# Shaping a nanobody around a loop phenylalanine of an Asp23 family protein

A phenylalanine sits in a loop of our target, an Asp23 family protein from Anoxybacillus, and the starting binder gathers side chains from each of its CDR loops around it. That binder is a nanobody (VHH) of 121 residues. All structures and binding outcomes here are computed, and none has been measured.

Target sequence: MKGAIRLRRPNAAYSTLMTVAMMCLHERQEIVIDETTVDILLNEGFACTIIITAVMRTSSSIISMCEEMQERIAREIETMTPFKVKHVHIFVKRLIDHQEKNA

Starting binder: QVQLVESGGGLVQAGGSLRLSCAASGFTSDNYVLWWYRQAPGKEREWVAAIRGSTGSTWYADSVKGRFTISRDNAKNTVYLQMNSLKPEDTAVYYCNVLIDLPGGRFDEYWGQGTQVTVSA

Predicted complex (target, then binder):
Amino acid sequence: MKGAIRLRRPNAAYSTLMTVAMMCLHERQEIVIDETTVDILLNEGFACTIIITAVMRTSSSIISMCEEMQERIAREIETMTPFKVKHVHIFVKRLIDHQEKNA
Amino acid sequence: QVQLVESGGGLVQAGGSLRLSCAASGFTSDNYVLWWYRQAPGKEREWVAAIRGSTGSTWYADSVKGRFTISRDNAKNTVYLQMNSLKPEDTAVYYCNVLIDLPGGRFDEYWGQGTQVTVSA
Repeated sequence: MKGAIRLRRPNAAYSTLMTVAMMCLHERQEIVIDETTVDILLNEGFACTIIITAVMRTSSSIISMCEEMQERIAREIETMTPFKVKHVHIFVKRLIDHQEKNA
Repeated sequence: QVQLVESGGGLVQAGGSLRLSCAASGFTSDNYVLWWYRQAPGKEREWVAAIRGSTGSTWYADSVKGRFTISRDNAKNTVYLQMNSLKPEDTAVYYCNVLIDLPGGRFDEYWGQGTQVTVSA
């Protein structure tokens, strides 16, 4: 597996934050996990910025779903870790139909 | 030079208690987070508890909430992990990790060598 590792560092904090973010993404059926990447920027003051480049299956309510995911990721990181979430950015790289035949 | 020295591990029966220590030297800032991590054989490393040096705020993994307490003695520059009501699934090598906040969103990270905790049934 080639690395889609962006700004990934061999440190415990980065790995922990990545794990929490990925857990949240796995909860959503709309996310095509295998084609979605997460980048994490560690900011001063034990803050972080989460950057998600997502492939998604749904075409309706995308804004609401992304807002729910942003809130979920921020809440889990702040509950489970000492980090504060400055931003969660979700970039929708591609929308695919649930039919799969048109991808 | 930053050094972390863990101690307090050992063999204990289920239901017992241990107190781990992580003695830190070589830095004078309270602008850090100290984590305890653990790794059992054949499993991925997992975080256990954290404390922020500047505020004393603490965080715990769900699996240890109510049983483990992390605390700091500022005068000794030492962080403790009090582990009560130990279970066999707590068996692991426990590591302390310090993340020191630096300007520009950069961090220095240091690890201890680890201390073995074994909980027998």

Numbering runs sequentially along each chain and follows no antibody scheme. The phenylalanine is target F46, preceded by L42, N43, E44 and G45. The site also takes in the target's T81, P82 and F83 in another loop, and its helical A12, A13, T16 and M80. Every change below is made in the binder, on the best design so far.

## D to L at position 101

What D to L at position 101 produces is far weaker predicted binding. In CDR3, D101 hydrogen bonds to the backbone of target G45 and rests against E44 and F46. Leucine is similar in size, but its side chain cannot hydrogen bond, which may be why the mutant has no reliable modelled placement. We keep D101.

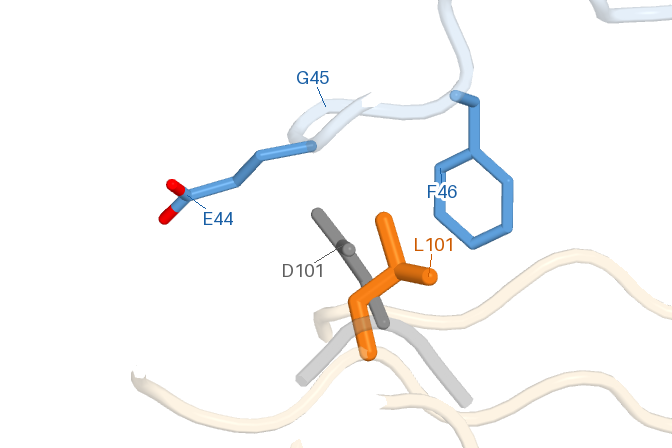
D to L at position 101, overlaid on the earlier pose, with the old side chain gray, the new one orange, and target E44, G45 and F46 blue. The close-ups each come from a single predicted structure, whose polar contacts are dashed; the description keeps to bonds found in a majority of the models.

## V to T at position 33

The binder carrying V to T at position 33 falls far short of the best design so far in predicted binding. V33, in CDR1, touches target F46 and P82. Threonine keeps the branched shape but trades a methyl for a hydroxyl, and no dependable complex emerges. A polar group is probably costly to bury between these nonpolar rings, and V33 stays.

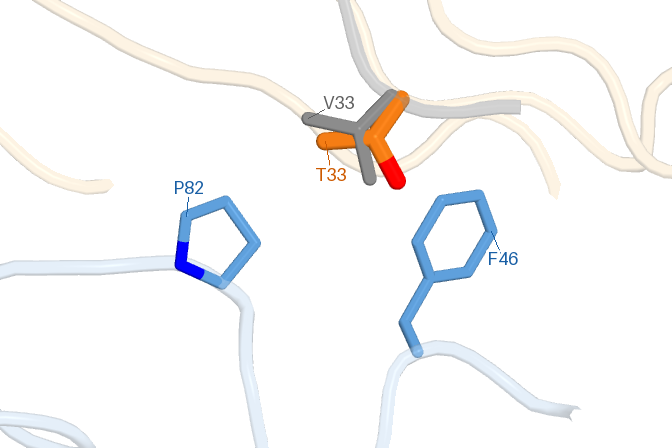
V to T at position 33, overlaid on the earlier pose beside target F46 and P82.

## F to Y at position 107

The mutant with F to Y at position 107 is predicted to engage the target more strongly than the best design so far. This CDR3 ring lies against target L42, N43 and F46 both before and after. Tyrosine adds hydrogen bonds to the backbone of N43 and F46, so its hydroxyl appears to supply an anchor without sacrificing packing. We carry Y107 forward.

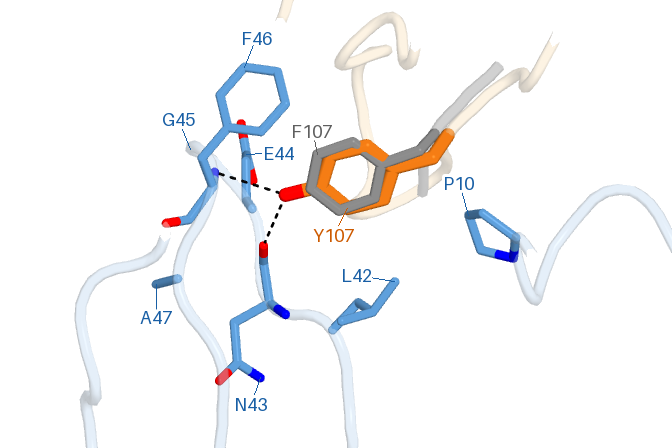
F to Y at position 107, with target residues including L42, N43 and F46.

## D to W at position 101

Introducing D to W at position 101 sharply lowers predicted affinity. Aspartate bonds to the target's G45 backbone and touches F46, whereas the mutant cannot be placed with confidence. The bulky indole probably cannot stand in for a small hydrogen bond acceptor, even with an aromatic neighbour available. The change is dropped.

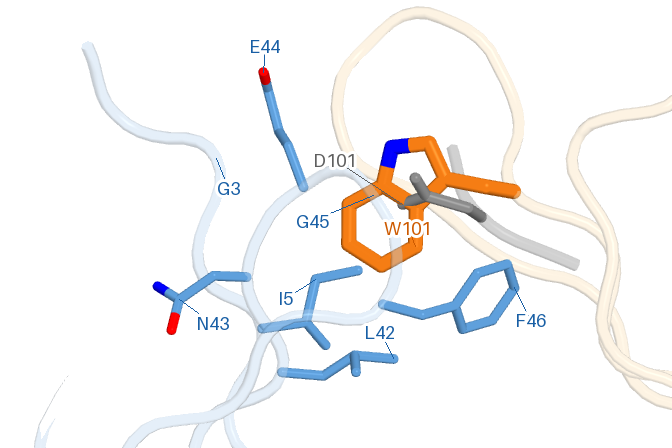
D to W at position 101, near target E44, G45 and F46.

## D to E at position 101

What D to E at position 101 produces is essentially unaltered predicted binding. Glutamate preserves the bond to the target's G45 backbone and the contact with F46, suggesting that a carboxylate serves here at either length. Binder W35 gains contact with target F83, and binder W59 with target M80, without evident benefit. D101 remains.

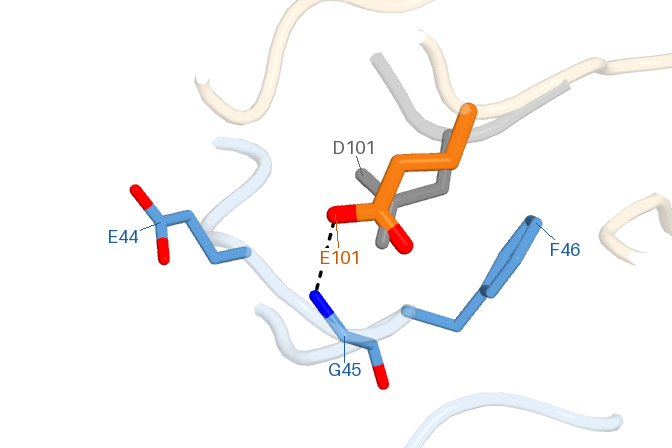
D to E at position 101, beside target E44, G45 and F46.

## Y to F at position 32, W to K at 35, W to L at 59, Y to H at 107

Carrying Y to F at position 32, W to K at 35, W to L at 59 and Y to H at 107, the binder is predicted to greatly underperform the best design so far. Before the changes, Y32 only grazes target F46, but W35 meets target T16 and P82, W59 covers target T81 and P82, and Y107 holds the F46 loop.

The mutant has no trustworthy pose. Shrinking several aromatic side chains and putting a charge by the proline could each hurt, but we cannot separate them. None is kept.

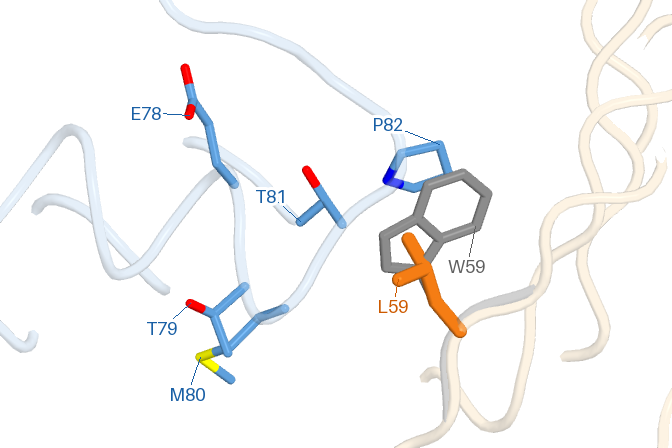
W to L at position 59, overlaid on the earlier pose along target E78 through P82.

## L to F at position 99

The mutant with L to F at position 99 is expected to engage the target less strongly than the best design so far. L99, in CDR3, contacts target F46 and F83. Phenylalanine keeps these and also reaches N11, A13 and L42, so touching more of the target need not help. The rigid ring may crowd this spot, though the contacts alone do not explain the loss. We retain L99.

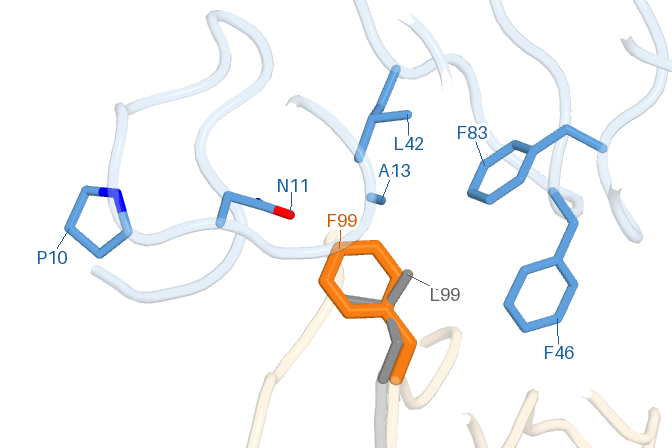
L to F at position 99, among target N11, A13, L42, F46 and F83.

## Y to G at position 32, R to K at 52, G to K at 105, Y to H at 107

Introducing Y to G at position 32, R to K at 52, G to K at 105 and Y to H at 107 greatly decreases computed affinity. Binder Y32 and G105 are peripheral, while R52 and Y107 both press on target F46. No convincing complex is found, and the set is discarded. Histidine at 107 has now appeared in two poor mutants, but always with other changes, so its own effect is unknown.

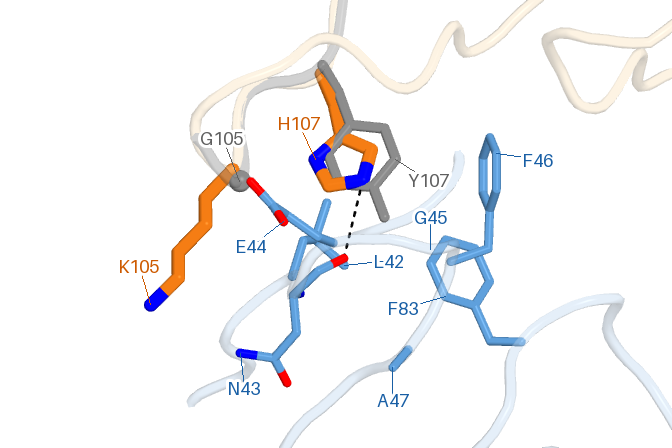
Y to H at position 107 and G to K at position 105, with target L42 through A47 and F83.

## Y to S at position 32, V to P at 33, R to L at 52, G to L at 105

Together, Y to S at position 32, V to P at 33, R to L at 52 and G to L at 105 produce far weaker predicted binding. V33 and R52 flank target F46, while Y32 and G105 only brush the target. Adding proline and removing glycine could also reshape the binder's loops. With the mutant's placement uncertain, the cause stays open, and we keep none of these.

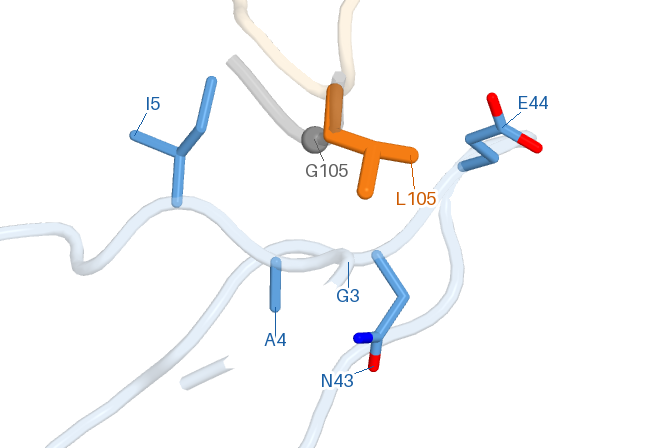
G to L at position 105, near target G3, A4, I5, N43 and E44.

## L to Q at position 99

The binder with L to Q at position 99 trails the best design so far by a wide margin in predicted binding. Leucine offers hydrocarbon to target F46 and F83. Glutamine would bring an amide that these rings probably cannot compensate for losing water, and the mutant finds no settled pose. L99 stays, having outperformed both a larger and a more polar residue.

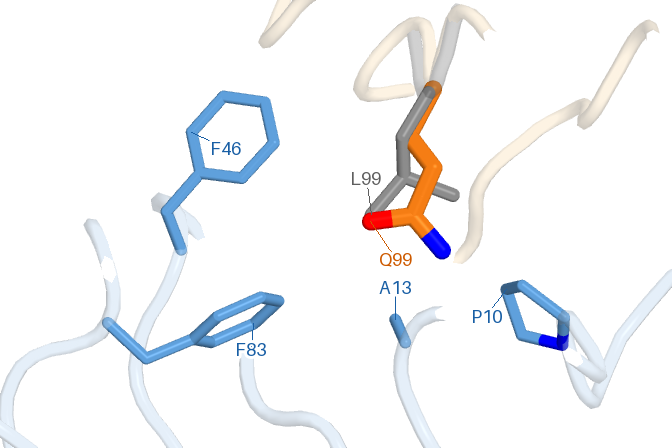
L to Q at position 99, overlaid on the earlier pose with target P10, A13, F46 and F83.

## V to P at position 33

The mutant with V to P at position 33 is predicted to engage the target far less strongly than the best design so far. Valine's contacts with target F46 and P82 give way to an uncertain arrangement. Proline is nonpolar, but it restricts the backbone and lacks an amide hydrogen. Taken with threonine, this suggests that both a nonpolar side chain and ordinary backbone geometry matter here. We keep V33.

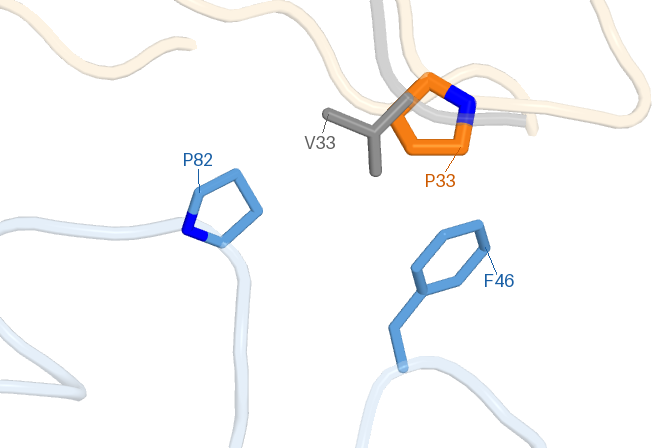
V to P at position 33, overlaid on the earlier pose next to target F46 and P82.

## N to S at position 31, W to V at 35, A to W at 50, G to D at 105

Introducing N to S at position 31, W to V at 35, A to W at 50 and G to D at 105 increases predicted affinity. V35 gives up the old tryptophan's contacts with target T16 and P82. Meanwhile W50, in CDR2, spans target T16, T81 and P82, where alanine reached only P82. In effect, a large ring serves the same patch from a new position.

D105 hydrogen bonds to target N43 and the E44 backbone, despite lying near E44's like charge. The backbone of binder G104 also bonds to E44, while binder Y37 loses its bond to the target's A12 backbone. Position 31 stays marginal. No single change can claim the gain, and all four go forward.

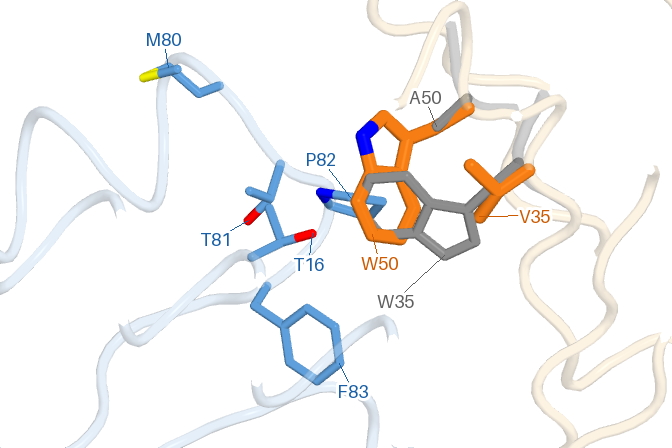
A to W at position 50 and W to V at position 35, with target T16 and M80 through F83.

## P to G at position 103

What P to G at position 103 produces is tighter predicted binding. Either residue at this CDR3 position only skims target E44. Elsewhere, binder W59 gains contact with target M80, while binder D101 loses contact with target E44 and binder D105 loses its bond to target N43. These shifts do not clearly explain the gain, though glycine may let the loop relax. We adopt G103.

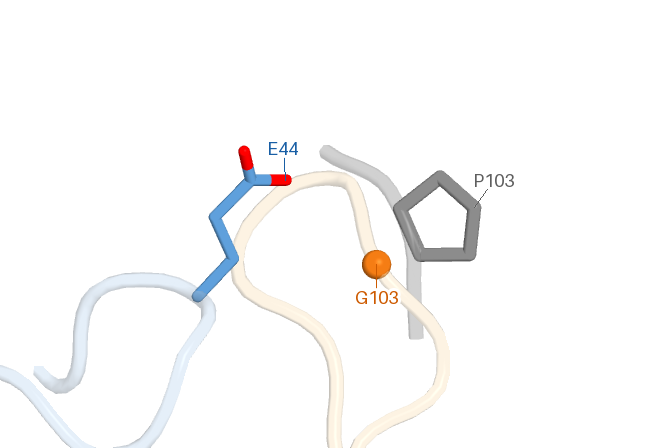
P to G at position 103, beside target E44.

## Y to V at position 107

With Y to V at position 107, the binder falls far below the best design so far in computed binding. Tyrosine lies against target L42, N43 and F46 and bonds to the backbone there. Valine lacks the hydroxyl and is probably too short to supply the packing, and no reliable pose results. Y107 stays.

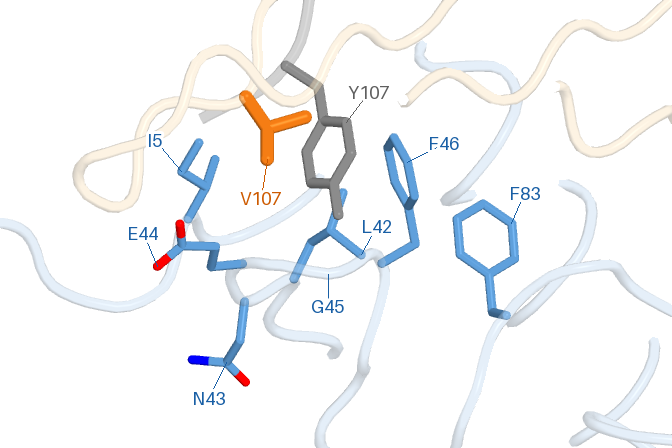
Y to V at position 107, with target residues including L42, N43 and F46.

## W to A at position 50

The mutant with W to A at position 50 is predicted to engage the target much less strongly than the best design so far. W50 now reaches target A13, T16, T81 and P82, and alanine retains only P82. A regained hydrogen bond from binder Y37 to target T16 does not compensate. Earlier designs paired A50 with W35, so the likely trouble is having a large ring at neither position. We keep W50.

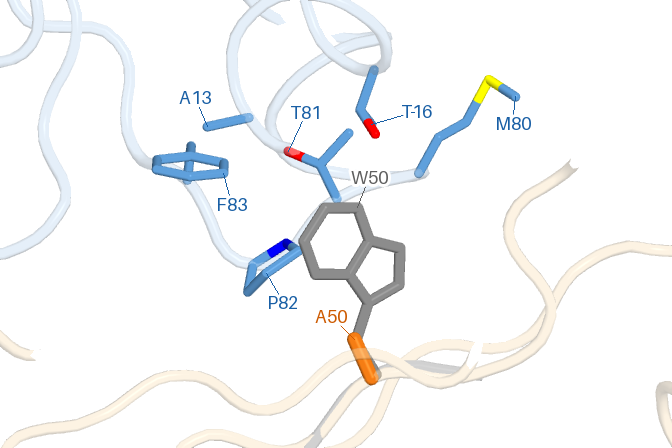
W to A at position 50, facing target A13, T16, T81 and P82.

## D to N at position 101

Introducing D to N at position 101 greatly reduces predicted affinity. Asparagine still touches target F46 but loses the bond to the G45 backbone, and binder G104 and D105 lose their bonds to target E44. Since the similarly shaped amide does poorly and glutamate was tolerated earlier, the carboxylate itself seems to organize this part of CDR3. D101 is retained.

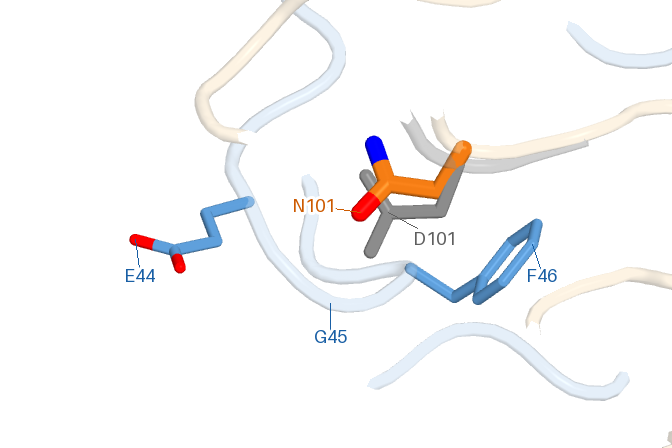
D to N at position 101, with target E44, G45 and F46.

## R to L at position 52, N to W at 97, D to Y at 101, G to Y at 104

Combining R to L at position 52, N to W at 97, D to Y at 101 and G to Y at 104 produces much weaker modelled binding. W97 spreads over target N11, A12 and A13, and binder E109 gains a salt bridge to target R9. However, L52 scarcely reaches target F46, Y101 lacks the bond to target G45, and Y104 lacks the bond to target E44. Losing D101 is a plausible contributor, given the single changes there, and the set is dropped.

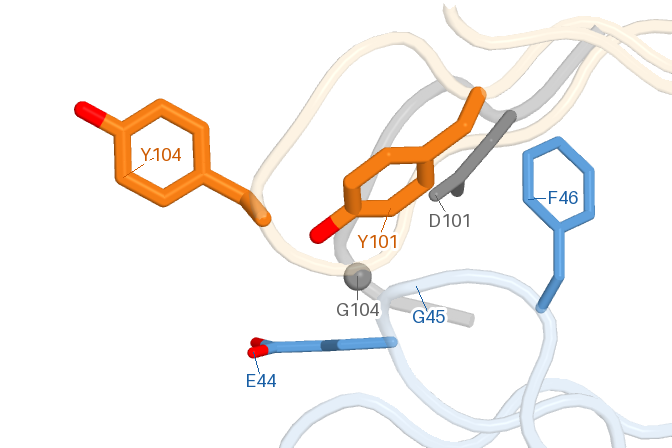
D to Y at position 101 and G to Y at position 104, by target E44, G45 and F46.

## Y to R at position 32

The binder carrying Y to R at position 32 underperforms the best design so far in predicted binding. Both side chains make only glancing contact with target F46. Binder W50 exchanges target A13 for F83, binder D101 regains target E44, and binder E109 loses target N11. The effect may be indirect, as the contacts offer no clear cause. Y32 stays.

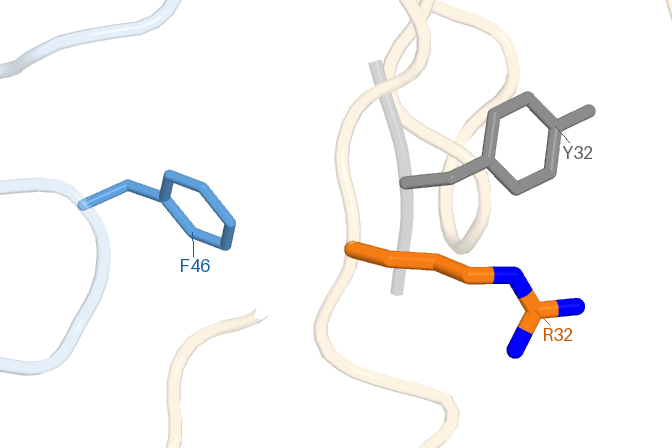
Y to R at position 32, near target F46.

## What this target wants from a binder

The best design overall is the one reached with P to G at position 103: QVQLVESGGGLVQAGGSLRLSCAASGFTSDSYVLVWYRQAPGKEREWVAWIRGSTGSTWYADSVKGRFTISRDNAKNTVYLQMNSLKPEDTAVYYCNVLIDLGGDRYDEYWGQGTQVTVSA

It differs from the start by S31, V35, W50, G103, D105 and Y107. It is predicted to bind far better than the starting binder, and its interface is modelled with confidence.

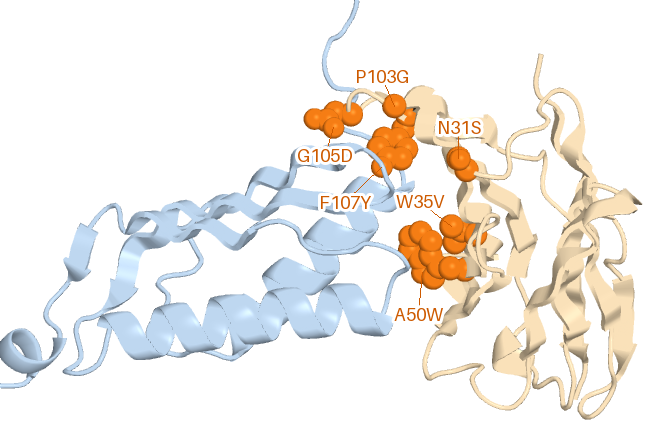
The final complex, with the target pale blue, the binder pale orange, and side chains that differ from the start as orange spheres.

The predictions favor enclosing target F46 with modest aliphatic side chains, binder V33 and L99, alongside R52. They also favor hydrogen bonds to the neighbouring target backbone, from a carboxylate at binder position 101 and a tyrosine at 107. Over target T16 and P82 they favor a large aromatic side chain, supplied by binder W50 with W47 and W59 nearby. Glycine is preferred to proline at binder position 103, although it hardly meets the target.

The predictions argue against threonine or proline at binder position 33, a polar or larger residue at 99, loss of the carboxylate at 101, a small aliphatic residue at 107, and small side chains at both 35 and 50.